# Redesigning a minibinder for a class B acid phosphatase

The target, a class B acid phosphatase from Gammaproteobacteria: MLGKITRQLIDMHVRRGDAIFFVTGRSPTKTETVSKTLADNFHIPATNMNPVIFAGDKPGQNTKSQWLQDKNIRIFYGDSDNDITAARDVGARGIRILRASNSTYKPLPQAGAFGEEVIVNSEY

The starting 69-residue minibinder: GVRVTAVVQILPDGRFRGTVIGVDDYGNELTMELTLANRRVFFRRLRRRIDFVREYIEFADWKRRLAQQ

Predicted structure:
């Protein structure tokens, strides 16, 4: 579950009228159900919410960078090195959020290693 | 009120490190860090971070005031 700061960032972007996209590298599954669960959990109005994006590297799939470019994403929040490099590769602003210390994702990335901006009190 | 503070350090290797801290009196807080070698890019991005952090805290304060009517 995302922390207070991430929820507040989403709320701020909704208030601004921004389109909200969630991008994952996980395998595609039940896009409508996952998208509705995310919108409900974060209270994202239908006018701001978009179908969740499943990025990959298989034939017929768009990579994370390709999706960021195709949707003209200007700001991408991510907790992994790949999230930051994907944004940089297409000229989007990658902002690092911190992964919880008990995360199963390994190894923990070095926030700021690519010169990116970091929200240091954003652990989720 | 909303307070935004920026602290800049020059690291031993010559890089610039900036920390931007936004707080209000009601527990809303955002802290961002940036480390870059290029002076011009660093200060341009630092200014944008100050503005971003201020926007975040001002939004949080605006939400709080609405909830307290």
């Amino acid at each position: 579950m995302l922390g207070k700061i991430t929820r507040q960032l989403i709320d701020m972007h909704v208030r601004r009228g921004d389109a909200i996209f969630f991008v994952t590298g996980r395998s595609p599954t039940k896009t409508e159900t996952v998208s509705k669960t995310l919108a409900d959990n974060f209270h994202i109005p239908a006018t701001n919410m978009n179908p969740v994006i499943f990025a990959g590297d298989k034939p017929g799939q768009n990579t994370k960078s390709q999706w960021l470019q195709d949707k003209n994403i200007r700001i991408f929040y991510g907790d992994s090195d790949n999230d930051i490099t994907a944004a940089r590769d297409v000229g989007a602003r990658g902002i690092r959020i911190l992964r919880a210390s008990n995360s199963t994702y390994k190894p923990l990335p070095q926030a700021g290693a690519f010169g990116e901006e970091v929200i240091v009190n954003s652990e989720y | 009120g909303v307070r935004v503070t920026a602290v800049v350090q020059i690291l031993p290797d010559g890089r610039f490190r900036g920390t931007v801290i936004g707080v209000d009196d009601y527990g809303n807080e955002l802290t961002m860090e940036l480390t870059l070698a290029n002076r011009r890019v660093f200060f341009r991005r630092l200014r944008r971070r100050i503005d971003f952090v201020r926007e975040y805290i001002e939004f949080a304060d605006w939400k709080r005031r609405l909830a307290q009517q």

The site combines a helical face of the target, running from Lys4 to Arg16, with strand residues around Arg93 and a loop from Gly115 to Asn121. The binder lays its third strand along the loop and its helix against the helical face.

All structures and outcomes here are a model's predictions, plausible but untested by experiment. Each round changes binder residues in the best design so far, called the parent.

## Round 1: D61T

What does removing this helix charge do? Predicted affinity holds steady. Neither aspartate nor threonine makes a lasting target contact, and the parent stays.

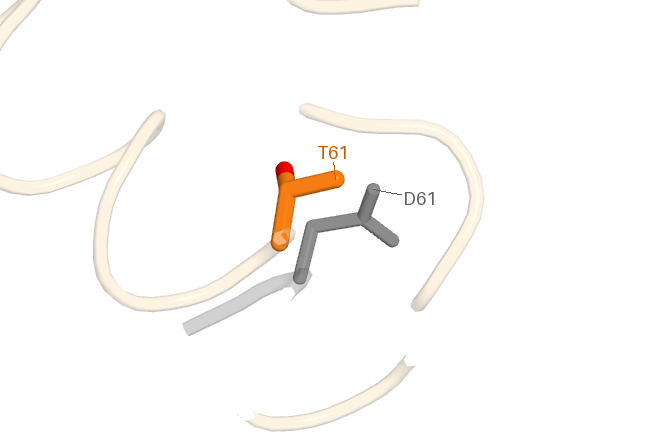
D61T, with the old side chain gray and the new one orange; target residues, blue in close-ups, are too distant to appear. Here and below, any dashes link polar atoms that lie close in one sampled model; the description keeps to bonds found in a majority of the models.

## Round 2: L30F and Y56K

How does an aromatic on the strand combine with lysine on the helix? The variant ranks worse and cannot be placed confidently. In the parent, Leu30 rests on the target's Ile5 and Ile119, and Tyr56 on its Ile5, Gln8 and Leu9. Either change could disturb this largely nonpolar patch.

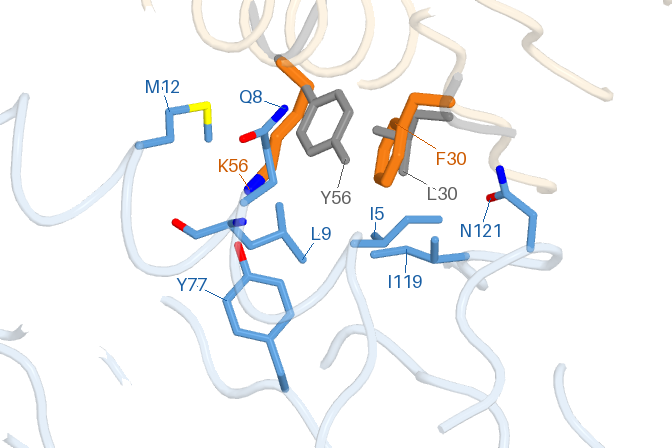
L30F and Y56K overlaid on the parent's pose, near target Ile5, Gln8, Leu9 and Ile119.

## Round 3: V23S

Does a polar residue in the second strand matter? The ranking is essentially unchanged. Neither valine nor serine holds a target contact here, and the change is dropped.

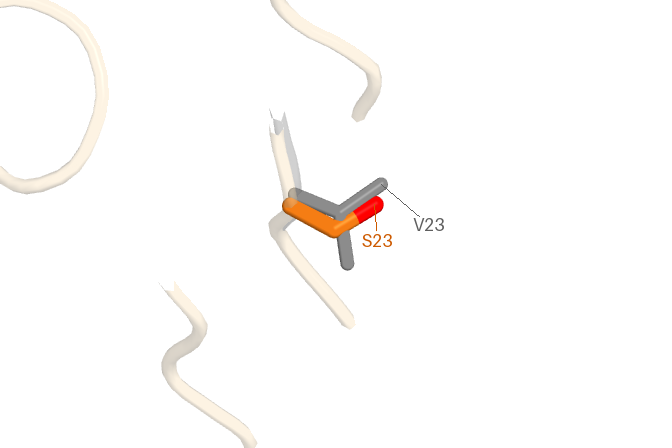
V23S, with no target residue near enough to draw.

## Round 4: Y56E

What if glutamate replaces the tyrosine? Predicted affinity falls, and the pose becomes uncertain. A carboxylate is probably a poor substitute for a ring lying against the target's Ile5 and Leu9.

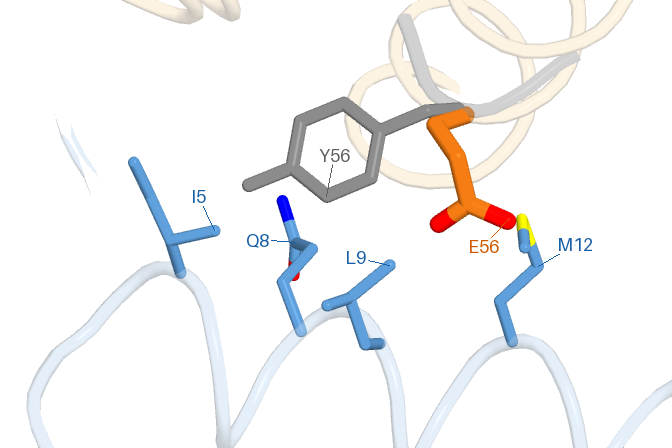
Y56E superimposed on the parent's pose, beside target Ile5, Gln8, Leu9 and Met12.

## Round 5: L30G and K63L

How do glycine and leucine fare together? This design is predicted to bind more weakly, with no reliable pose. Glycine removes the side chain touching the target's Ile5 and Ile119. Leucine cannot reproduce Lys63's hydrogen bond to target Gln8 or salt bridge to Asp11. Either loss could be responsible.

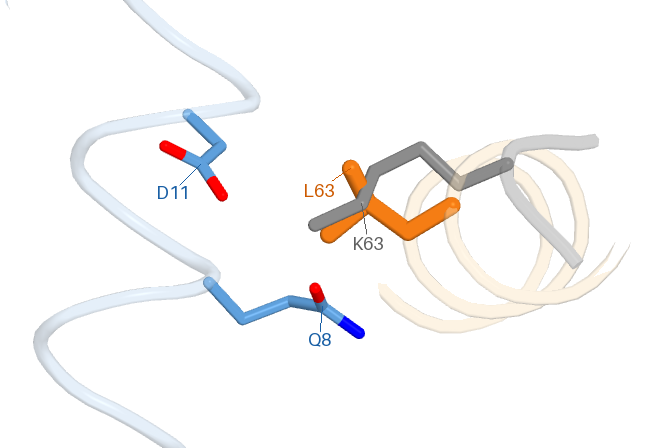
K63L overlaid on the parent's pose, with target Gln8 and Asp11.

## Round 6: K63L

What does the leucine do alone? It too ranks worse, leaving the placement uncertain. The lysine's polar contacts with the target's Gln8 and Asp11 therefore seem to matter.

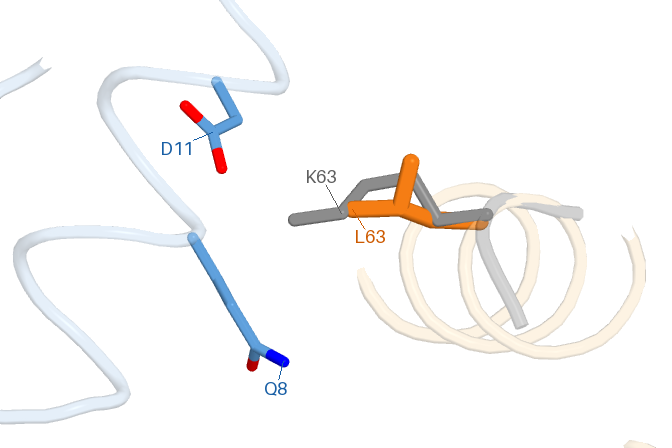
K63L beside target Gln8 and Asp11.

## Round 7: L30N

How does an amide compare with leucine? Predicted affinity falls, and no dependable pose emerges. Asparagine is similar in size but polar, which suggests that the target's Ile5 and Ile119 need a hydrophobic partner.

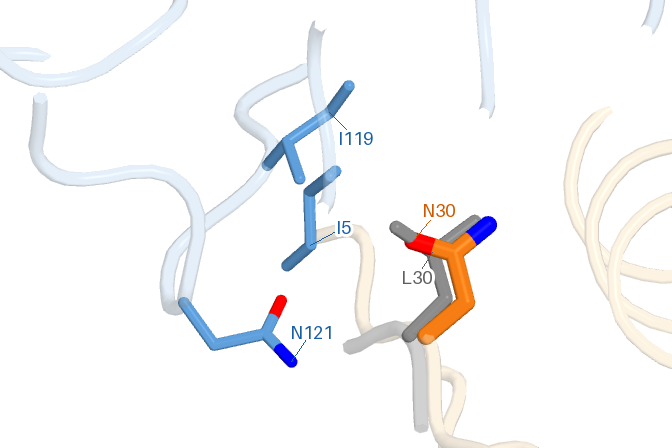
L30N laid onto the parent's pose, near target Ile5, Ile119 and Asn121.

## Round 8: L36N and R45W

What follows from asparagine on the strand and tryptophan on the helix? The pair is predicted to bind more tightly and becomes the parent. Arg45 only grazes the target's Gly115 and Glu117, whereas Trp45 lies against its Arg93, and aromatic rings often pair well with arginine. Asn36 gives up leucine's contact with target Gly115. This round cannot divide the credit.

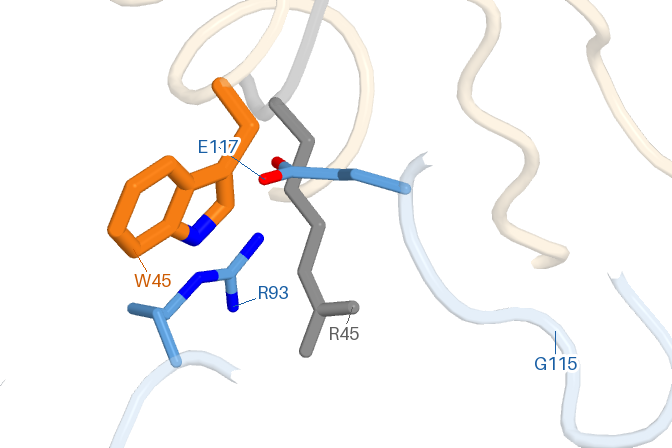
R45W with target Arg93, Gly115 and Glu117.

## Round 9: F59R and K63R

How do two arginines fare on the helix? They rank worse, without a trustworthy pose. Phe59 covers the target's Asp11, Met12 and Arg15, so arginine there might be repelled by Arg15. Arg63 could in principle keep the salt bridge to target Asp11, but its effect is not isolated.

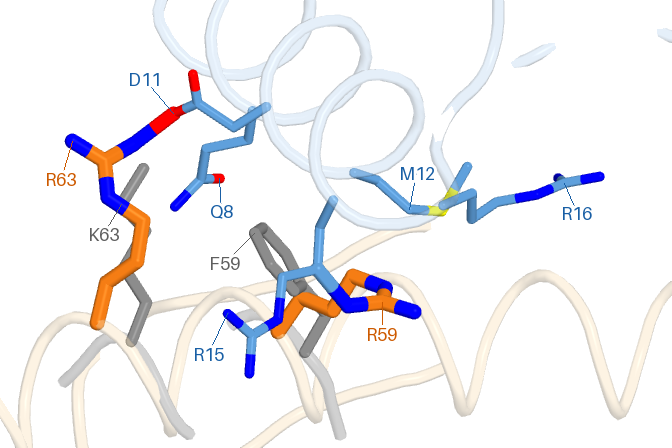
F59R and K63R with target Gln8, Asp11, Met12, Arg15 and Arg16.

## Round 10: F59D and W62R

What if both aromatics become charged? Predicted affinity stays level, so the parent is kept. Asp59 still touches the target's Met12 and Arg15, while adding a salt bridge to Arg15 and a hydrogen bond to Gln8. Arg62 replaces tryptophan's packing on that same arginine with a nearby like charge. Gains and losses may cancel.

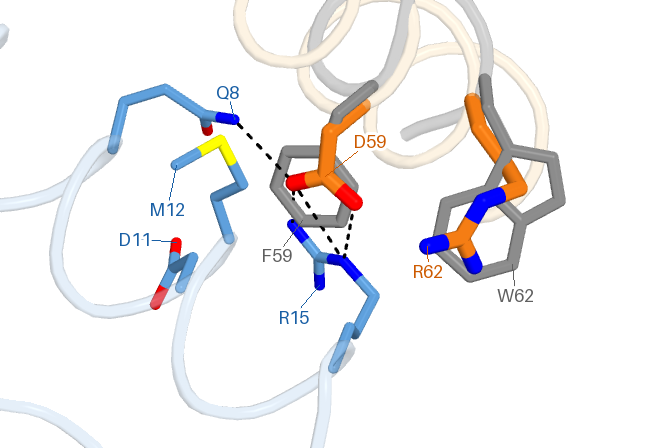
F59D and W62R with target Gln8, Asp11, Met12 and Arg15.

## Round 11: N36L

What happens when leucine returns? The design ranks worse, so Asn36 stays. Neither residue has a steady target contact in this parent, leaving no direct explanation. Elsewhere, binder Trp45 shifts from the target's Arg93 to Glu117, and Leu30 loses target Ile5. The earlier gain may thus owe something to asparagine, perhaps through the strand's positioning.

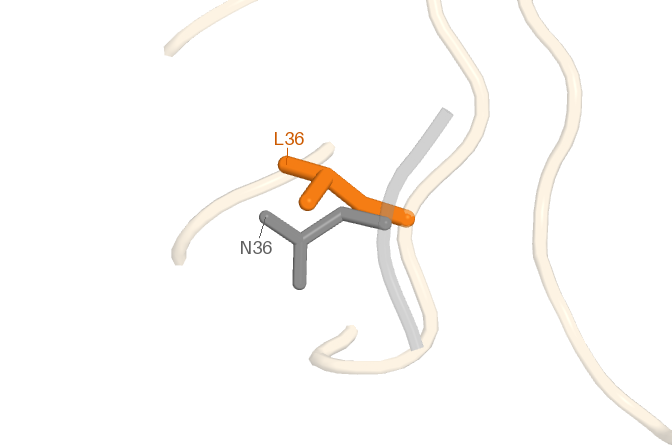
N36L, with no target residue within drawing range.

## Round 12: M32F and F59W

What do two bulkier side chains do? Predicted affinity falls sharply, and the model cannot settle on a pose. The parent's Met32 fits against target Ile95 and Ile119, and its Phe59 against Asp11, Met12 and Arg15. Crowding at either site is possible.

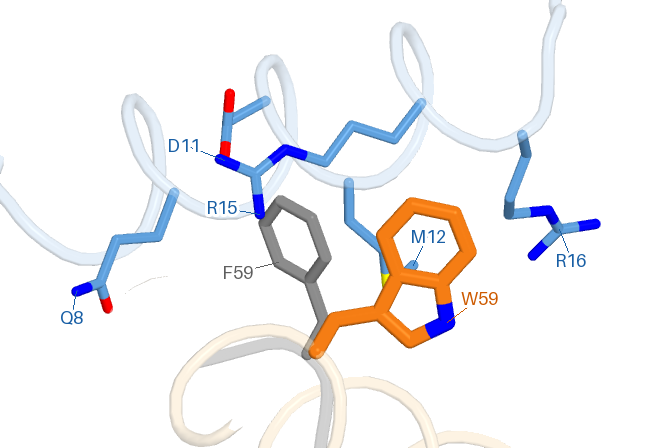
F59W with target Gln8, Asp11, Met12, Arg15 and Arg16.

## Round 13: F59K

How does lysine alone compare with phenylalanine? It is predicted to bind more weakly. Lys59 keeps contact with the target's Met12 and Arg15 but loses Asp11. Positive charge beside Arg15 is a likely cost, consistent with the earlier arginine and aspartate variants.

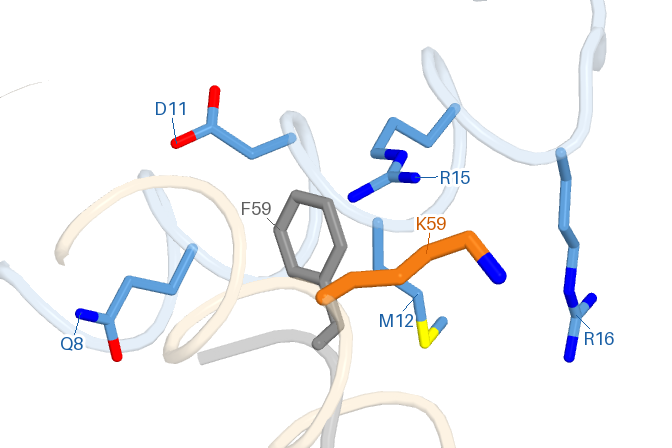
F59K among target Gln8, Asp11, Met12, Arg15 and Arg16.

## Round 14: D61T

What does this change do in the current parent? The ranking hardly moves, and the parent stands. Position 61 still has no lasting target contact, although binder Lys63 regains a hydrogen bond to target Gln8.

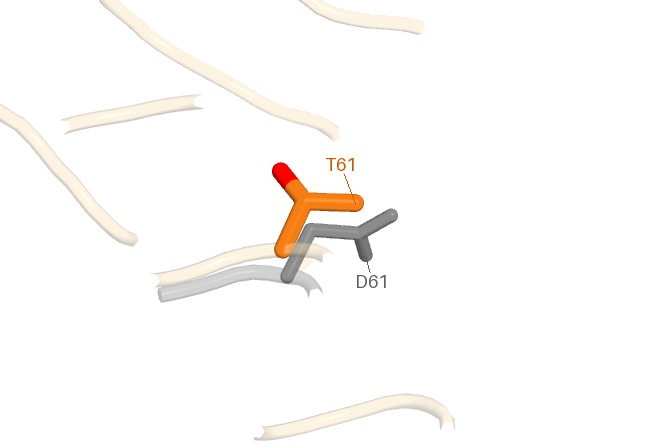
D61T, with no target residue close enough to show.

## Round 15: K63M

Can methionine stand in for lysine? The variant ranks far worse, and its placement is unreliable. Methionine is similarly long and flexible but uncharged. As with leucine, the missing salt bridge to the target's Asp11 is the likely cause.

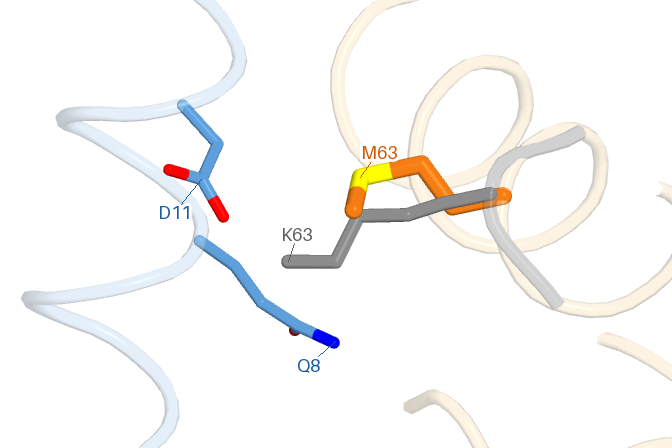
K63M next to target Gln8 and Asp11.

## Round 16: M32L and Y56F

What comes of two conservative changes? Predicted affinity falls. Leu32 merely brushes the target's loop, where methionine packs against Ile119 and also reaches Ile95. Phe56 keeps the ring's packing and adds target Ile5, but loses tyrosine's hydrogen bond to Gln8. Binder Trp45 also leaves target Arg93, so no single cause stands out.

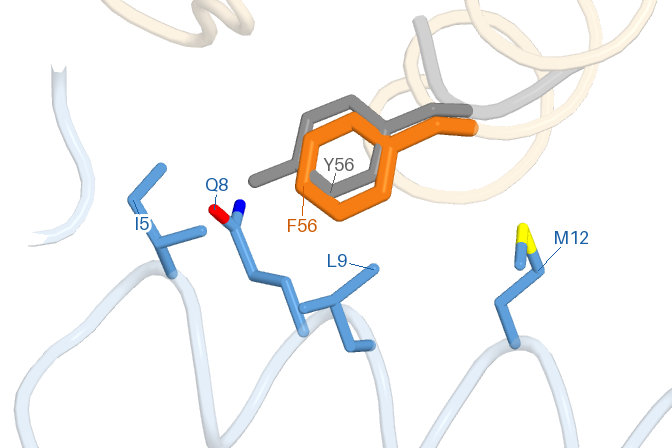
Y56F with target Ile5, Gln8, Leu9 and Met12.

## Round 17: R49T

What if a small polar residue replaces this arginine? Predicted affinity rises markedly, and the variant becomes the parent. Arg49 forms a salt bridge with the target's Glu117 but also sits near its positively charged Arg93. Thr49 removes that like charge and hydrogen-bonds to Glu117, while binder Met32 and Leu34 gain packing on the loop. Relieved repulsion and a closer fit probably outweigh the lost salt bridge.

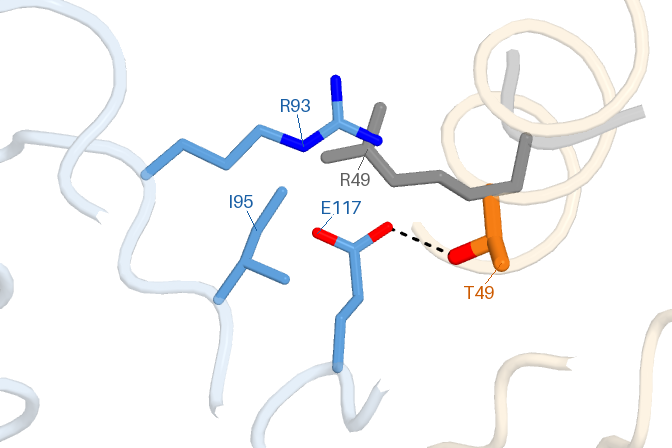
R49T with target Arg93, Ile95 and Glu117.

## Round 18: T31W and M32F

How do two aromatics fare on the strand? The design ranks about the same and is not kept. Trp31 preserves the backbone hydrogen bonds to target Val120 and Asn121 and adds packing on Asn121. Phe32 keeps target Ile95, Glu117 and Ile119 but loses Val118, and binder Thr35 loses its backbone bond to Gly115. The extra bulk appears to trade some contacts for others.

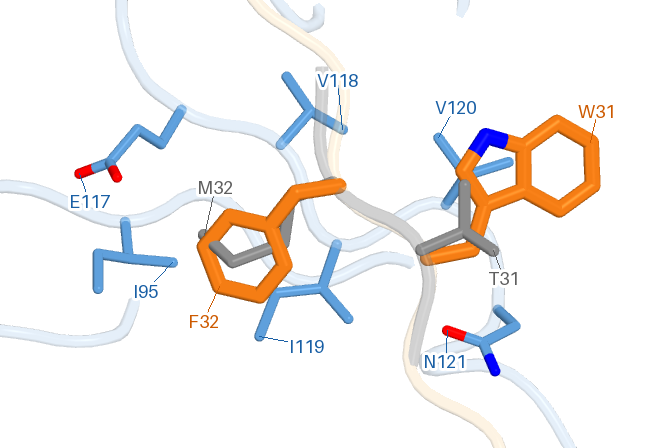
T31W and M32F with target Ile95 and Glu117 through Asn121.

## What this target wants from a binder

The best design comes from round 17, carries L36N, R45W and R49T, and ranks far better than the start, with a confidently predicted interface: GVRVTAVVQILPDGRFRGTVIGVDDYGNELTMELTNANRRVFFRWLRRTIDFVREYIEFADWKRRLAQQ

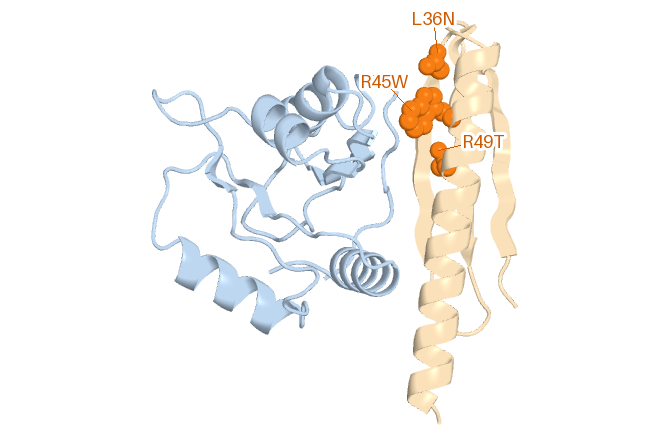
The final complex, with the target pale blue, the binder pale orange and the changed side chains as orange spheres.

The predictions favor a binder strand whose backbone pairs with the target's Gly115 to Asn121 loop. Hydrophobic Leu30 and Met32 cover the target's isoleucines, and a polar residue at 30 is best avoided. Asparagine is preferred over leucine at 36, for reasons that remain unclear.

On the binder's helix, they favor Trp45 against target Arg93 and a small, neutral hydrogen-bonding residue at 49 facing Glu117. Phe52, never varied, and Tyr56 cover the target's Leu9 and Met12, and charge at 56 fares poorly. Position 59 suits phenylalanine, with aspartate tolerated alongside W62R, while 63 needs lysine's positive charge for target Asp11. Positive side chains are disfavored at 49 and 59, beside the target's Arg93 and Arg15, and the changes tried at 23 and 61 offer no predicted gain.